The target was the molecular chaperone DnaJ from Opitutae, possibly a single domain of it: MKKSEIFLPKVEAAPDNRLFRFSLGQALYEEGATAAAIPHLQQCAESRADWMLPRILLGKAYLQTGQAPKAKPILEAALALAIEQHHDDPAAELKDILDELS

The starting binder was a 114-residue nanobody: QVQLQESGGGLVQAGGSLRLSCAASGSIFIPFQLGWYRQAPGKQREFVAISFEDEIGSAGSVKGRFTISRDNAKNTVYLQMNSLEPEDTAVYYCNVDTPPGSYWGQGTQVTVSA

The site was mostly helical, with hydrophobic residues such as Phe7, Leu19 and Phe20 alongside charged ones such as Lys3, Arg18 and Glu30. The nanobody met it with all three CDR loops and part of its framework. Residues are numbered sequentially along each chain, without an antibody scheme. All structures were computer models, and every effect on binding was predicted from them, not measured. Each round altered the best binder so far, called the parent.

Round 1 changed asparagine 95 to isoleucine and threonine 98 to serine in CDR3. Asn95 had hydrogen-bonded to the target's Lys3, while Thr98 grazed its Leu53. The result was a large predicted loss, with no reliable binding pose. Isoleucine cannot accept that hydrogen bond, a plausible cause.

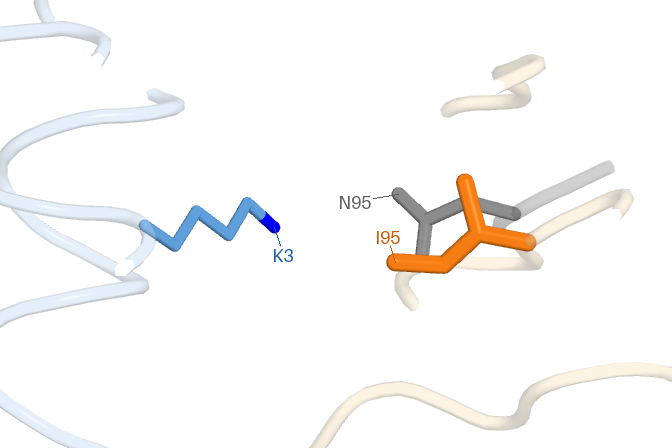
Asparagine 95 to isoleucine near Lys3, with the old side chain gray, the new one orange and target residues blue. Only one of the repeated predictions is pictured each time, with dashes for its possible hydrogen bonds; only those that persist from model to model count as bonds in the text.

Round 2 changed proline 31 to phenylalanine, aspartate 97 to asparagine and proline 99 to tyrosine. On the target, Pro31 had touched Met52 and His87, Asp97 had touched Gln26 and salt-bridged Lys3, and Pro99 had lain against Leu53 and Ile56. The variant ranked far lower. Tyr99 reached the target's Pro90 and Glu93, and Asn97 hydrogen-bonded to its Gln26, but Phe31 found no stable partner. Losing the Lys3 salt bridge without a replacement may have hurt.

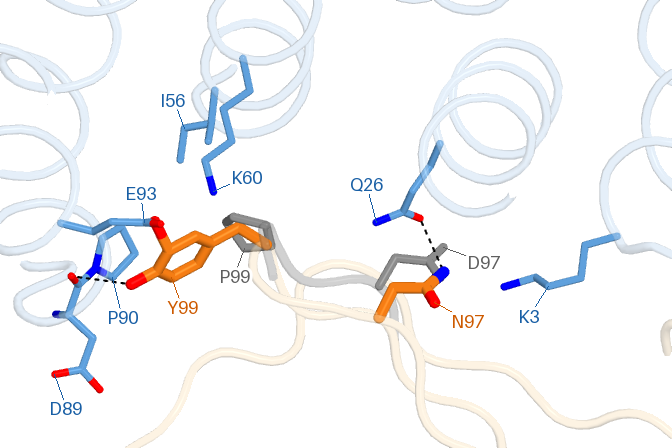
Proline 99 to tyrosine and aspartate 97 to asparagine, with target Lys3, Gln26, Ile56 and Glu93.

Round 3 changed phenylalanine 52 to tyrosine, in CDR2 against the target's Trp51, and aspartate 97 to glutamate, at the Lys3 salt bridge. Predicted binding was greatly reduced, and the model could not place the binder confidently. Both side chains grew, so crowding was possible.

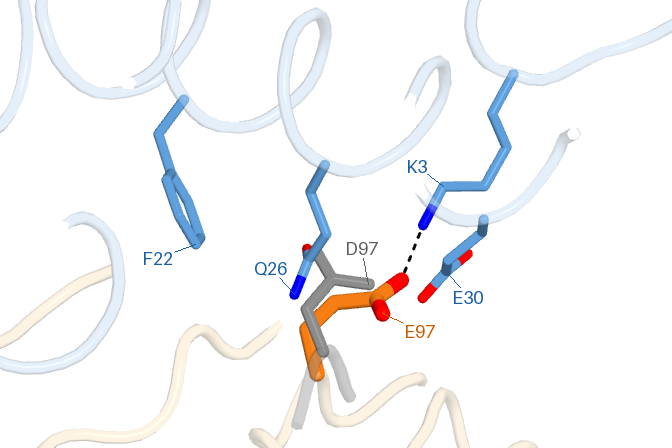
Aspartate 97 to glutamate, with target Lys3, Phe22, Gln26 and Glu30.

Round 4 changed proline 31 to valine, beside the target's Met52 and His87, and glutamate 55 to threonine. Glu55 had packed against the target's Arg18 and Leu19 and formed salt bridges to Arg18 and Arg48. This variant came out far behind in the prediction, without a dependable pose. Short, neutral threonine probably could not serve the two arginines.

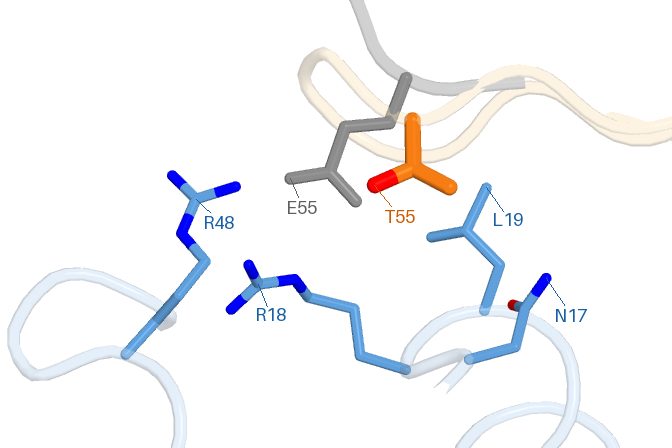
Glutamate 55 to threonine, laid onto the parent's pose near target Arg18, Leu19 and Arg48.

Round 5 changed serine 51 to aspartate and aspartate 97 to lysine. Ser51 had brushed the target's Leu19, and Asp97 had paired with its Lys3. It was a much poorer predicted binder, and its placement was uncertain. Lysine facing lysine, or a charge beside leucine, could have been responsible.

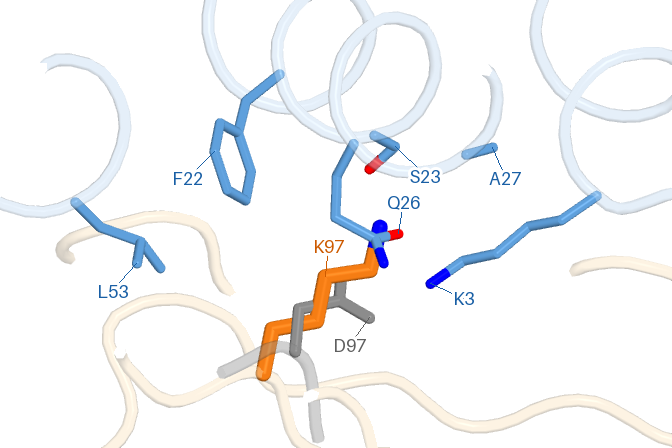
Aspartate 97 to lysine, laid onto the parent's pose near target Lys3, Gln26 and Leu53.

Round 6 changed isoleucine 30 to leucine, glutamate 55 to threonine and proline 100 to valine. Ile30 and Pro100 had only skimmed the target's His87 and Lys60, respectively, whereas Glu55 held the two arginines. The design ranked far lower and had no trustworthy pose. Removing Glu55 was the likeliest cause, being shared with round 4.

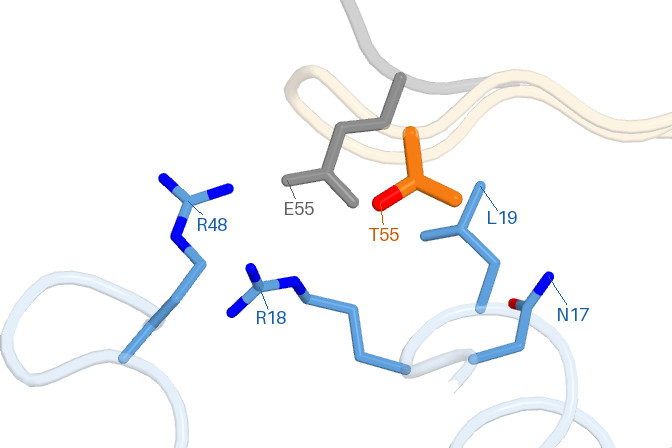
Glutamate 55 to threonine, overlaid on the parent's pose with target Asn17, Arg18 and Arg48.

Round 7 changed proline 99 to tyrosine, proline 100 to arginine and serine 102 to aspartate. On the target, Pro99 had touched Leu53 and Ile56, Pro100 had grazed Lys60, and the backbone of Ser102 had hydrogen-bonded to Glu30. Predicted binding was improved, and this became the parent. Tyr99 extended its packing to the target's Pro90 and Glu93, and its backbone bonded to Lys60. Arg100 formed a salt bridge with the target's Glu93, and Asp102 with its Lys3, despite lying near the like-charged Glu30. The new charge pairs may explain why this differed from round 2, which also carried Tyr99.

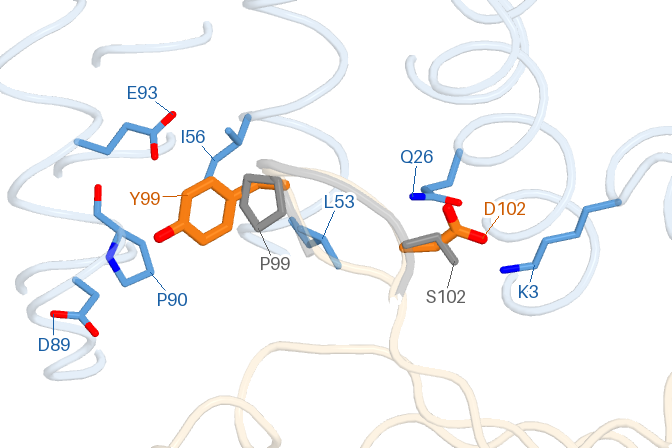
Proline 99 to tyrosine and serine 102 to aspartate, with target Lys3, Leu53, Ile56, Pro90 and Glu93.

Round 8 changed isoleucine 50 to leucine and glutamate 53 to arginine. Ile50 had packed on the target's Phe7, Leu19 and Phe20, and Glu53 had salt-bridged its Arg48. Predicted binding was essentially unchanged, so the parent stayed. Leu50 kept the same partners. Arg53 sat close to the target's Arg48 but bonded to its Asp50 and Gln85, while the binder's Asp54 took over Arg48, perhaps offsetting the repulsion.

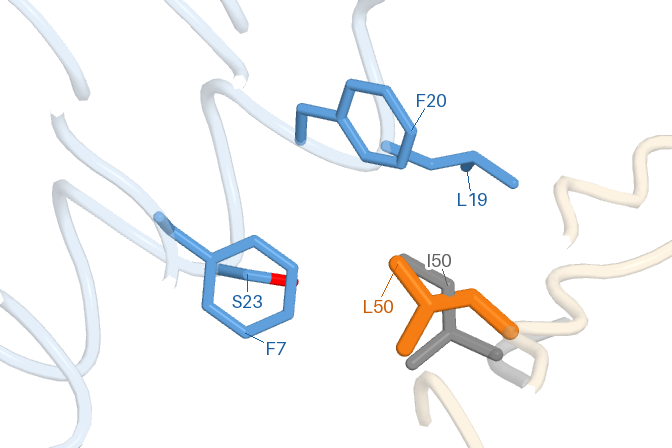
Isoleucine 50 to leucine, with target Phe7, Leu19 and Phe20.

Round 9 changed isoleucine 30 to serine and proline 31 to phenylalanine in CDR1. Ile30 had brushed the target's His87, and Pro31 had rested on His87 and Met52. The pair gave a predicted gain and was carried forward. Ser30 remained peripheral, while Phe31 added the target's Pro90, although binder residues 32 and 99 lost Leu53. The ring probably covered this patch better, but only in a suitable setting, since it had found no steady contact in round 2.

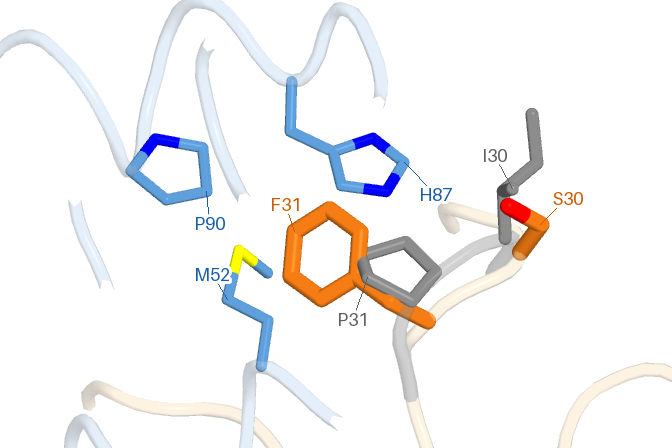
Proline 31 to phenylalanine and isoleucine 30 to serine, with target Met52, His87 and Pro90.

Round 10 changed phenylalanine 29 to tyrosine, at the fringe near the target's Asp89, and phenylalanine 31 to leucine, on the Met52, His87 and Pro90 patch. The variant ranked lower. Tyr29 stayed marginal and Leu31 kept only His87, suggesting that leucine covered too little surface.

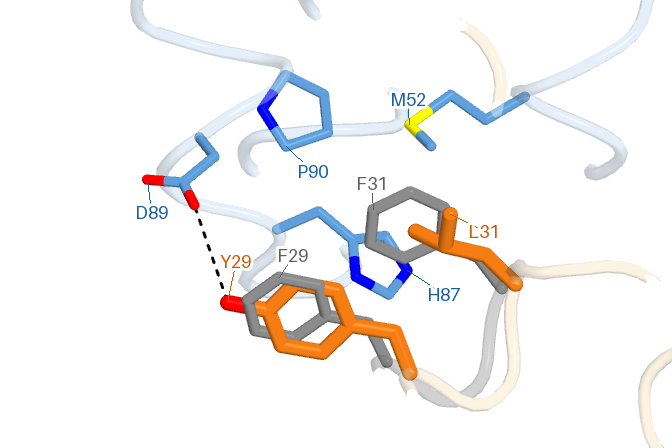
Phenylalanine 31 to leucine and phenylalanine 29 to tyrosine, with target Met52, His87, Asp89 and Pro90.

Round 11 changed isoleucine 50 to tryptophan and tyrosine 99 to phenylalanine. Ile50 had sat against the target's Phe7, Leu19 and Phe20, and Tyr99 against its Ile56, Pro90 and Glu93. A large predicted loss followed. Phe99 retained those contacts, but Trp50 lost Phe7, and the binder's Glu55 lost Arg48. The bulky tryptophan may have displaced CDR2.

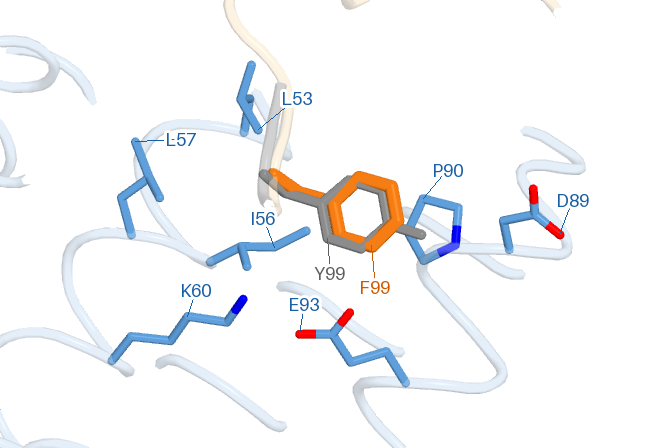
Tyrosine 99 to phenylalanine, with target Ile56, Lys60, Pro90 and Glu93.

Round 12 changed phenylalanine 52 to histidine and asparagine 95 to tyrosine. Phe52 had touched the target's Leu19 and Trp51, and Asn95 had bonded to its Lys3. The design came out behind in the prediction. His52 kept only Leu19, Tyr95 merely grazed the target's Phe7, and the binder's Tyr37 and Ile50 both lost Phe7. A large ring at 95 may have disturbed that hydrophobic cluster, besides removing the hydrogen bond.

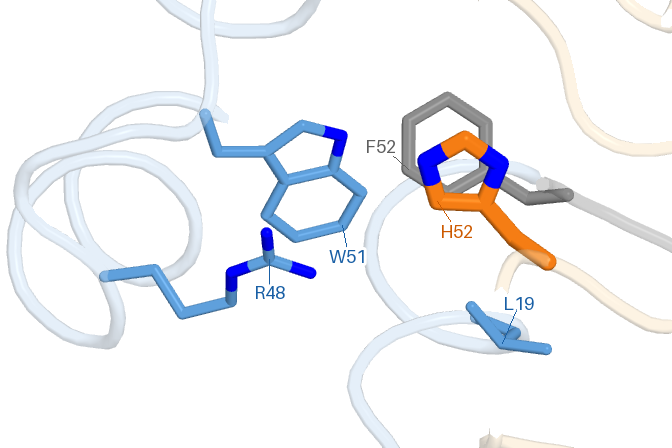
Phenylalanine 52 to histidine, with target Leu19, Arg48 and Trp51.

Round 13 changed phenylalanine 29 to tyrosine, glutamate 55 to phenylalanine and aspartate 97 to tyrosine. Phe29 had skimmed the target's Asp89, Glu55 had paired with its Arg18 and Arg48, and Asp97 with its Lys3. Predicted binding was reduced. Tyr29 remained peripheral, Phe55 packed on the arginines, and Tyr97 hydrogen-bonded to the target's Glu30. These contacts apparently did not repay the lost salt bridges, which also included the one from the binder's Arg100 to Glu93.

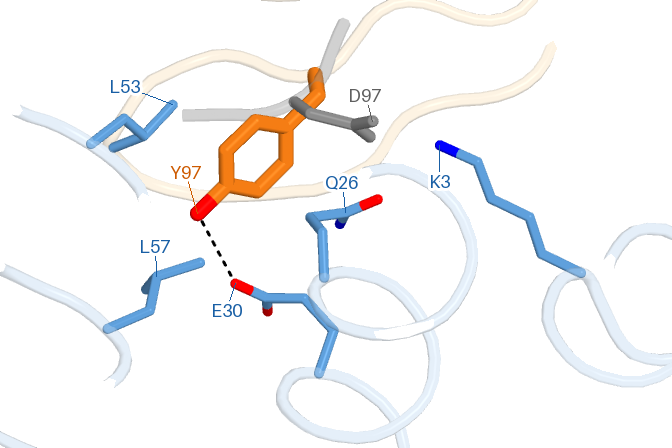
Aspartate 97 to tyrosine, with target Lys3, Gln26, Glu30 and Leu53.

Round 14 changed isoleucine 50 to tryptophan, isoleucine 56 to leucine and tyrosine 99 to arginine. On the target, Ile50 had packed on the Phe7 patch, Ile56 had brushed Leu19, and Tyr99 had covered Ile56, Pro90 and Glu93. It was a far poorer predicted binder, with no convincing pose. Trp50 was again suspect, though arginine near the target's Lys60 could also have hurt.

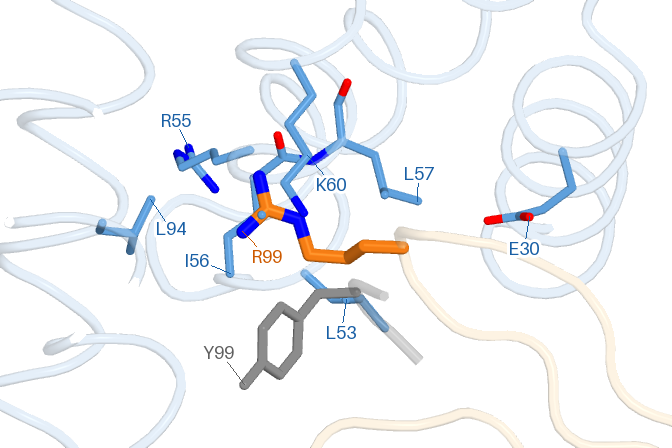
Tyrosine 99 to arginine, laid onto the parent's pose near target Leu53, Ile56 and Lys60.

Round 15 changed phenylalanine 52 to valine and aspartate 97 to asparagine. Phe52 had touched the target's Leu19 and Trp51, and Asp97 its Lys3 and Gln26. The variant came out ahead in the prediction and became the parent. Val52 kept Leu19, the binder's Glu53 moved onto Trp51, and its Asp54 took over the Arg48 salt bridge. Asn97 hydrogen-bonded to the target's Gln26 and Glu30. Unlike in round 2, the binder's Asp102 now paired with Lys3, which may have made the charge at 97 dispensable.

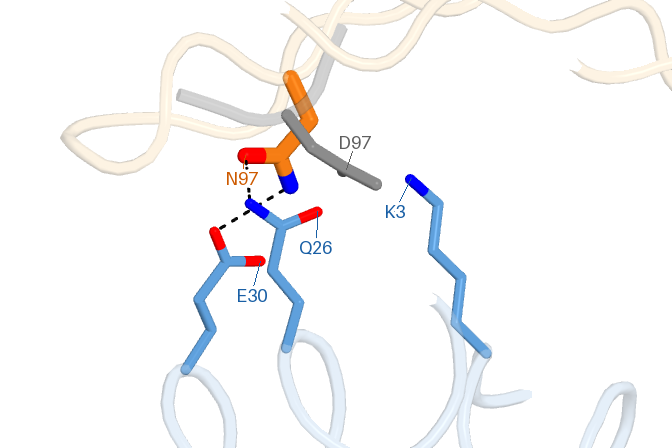
Aspartate 97 to asparagine, with target Lys3, Gln26 and Glu30.

Round 16 changed serine 58 to isoleucine, asparagine 97 to threonine and tyrosine 99 to alanine. On the target, Ser58 had grazed Phe20, Asn97 had bonded to Gln26 and Glu30, and Tyr99 had touched Leu53 and Ile56 and bonded to Glu93. The variant ranked about level, and the parent was kept. Ile58 made no lasting contact, Thr97 bonded to the target's Lys3, and Ala99 still touched its Ile56, with a backbone bond to Lys60. The tyrosine ring therefore seemed inessential, unless other changes compensated.

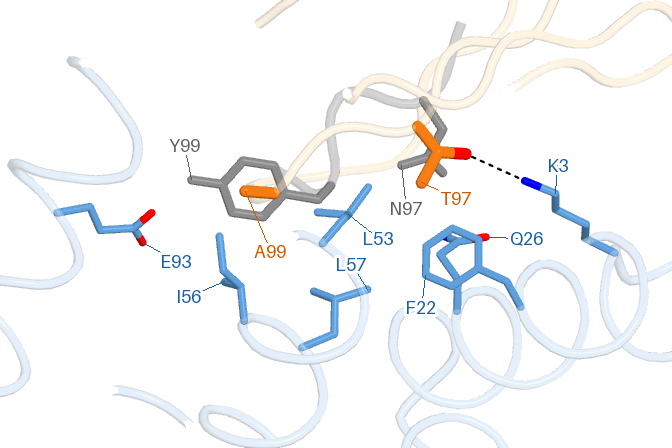
Tyrosine 99 to alanine and asparagine 97 to threonine, with target Lys3, Gln26, Ile56 and Glu93.

The best design came from round 15 and combined the substitutions of rounds 7, 9 and 15. It had a confidently modelled interface and ranked far higher than the start: QVQLQESGGGLVQAGGSLRLSCAASGSIFSFFQLGWYRQAPGKQREFVAISVEDEIGSAGSVKGRFTISRDNAKNTVYLQMNSLEPEDTAVYYCNVNTYRGDYWGQGTQVTVSA

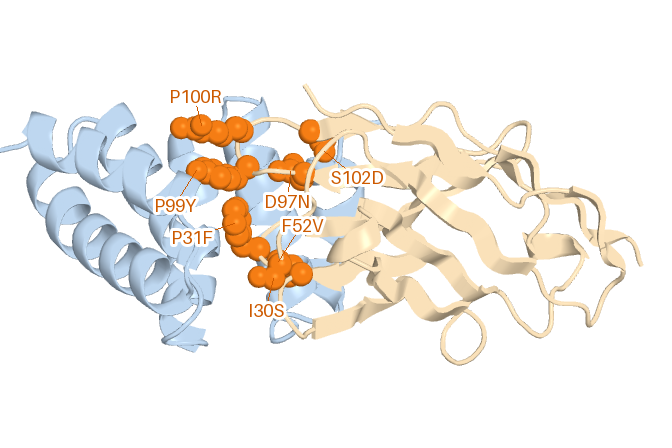
The final complex, with the target pale blue, the binder pale orange and side chains differing from the start as orange spheres.

No substitution was tested alone, so the lessons for each position are inferences. The predictions favor covering the target's hydrophobic surface around Phe7, Leu19 and Phe20 with the binder's Tyr37, Phe47 and an isoleucine or leucine at 50. They favor valine at binder position 52 against Leu19, and phenylalanine at 31 across Met52, His87 and Pro90.

Around this packing, they favor complementary polar groups on the binder: Asp54 and Glu55 for the target's Arg18 and Arg48, Asn95 and Asp102 for its Lys3, and Arg100 for its Glu93. With Asp102 present, asparagine or threonine suited position 97 beside the target's Gln26, while position 99 accepted tyrosine or alanine against its Ile56. The changes to avoid, all seen only in lower-ranked designs, are tryptophan at 50, replacement of Glu55 or Asn95, and a long or bulky side chain at 97.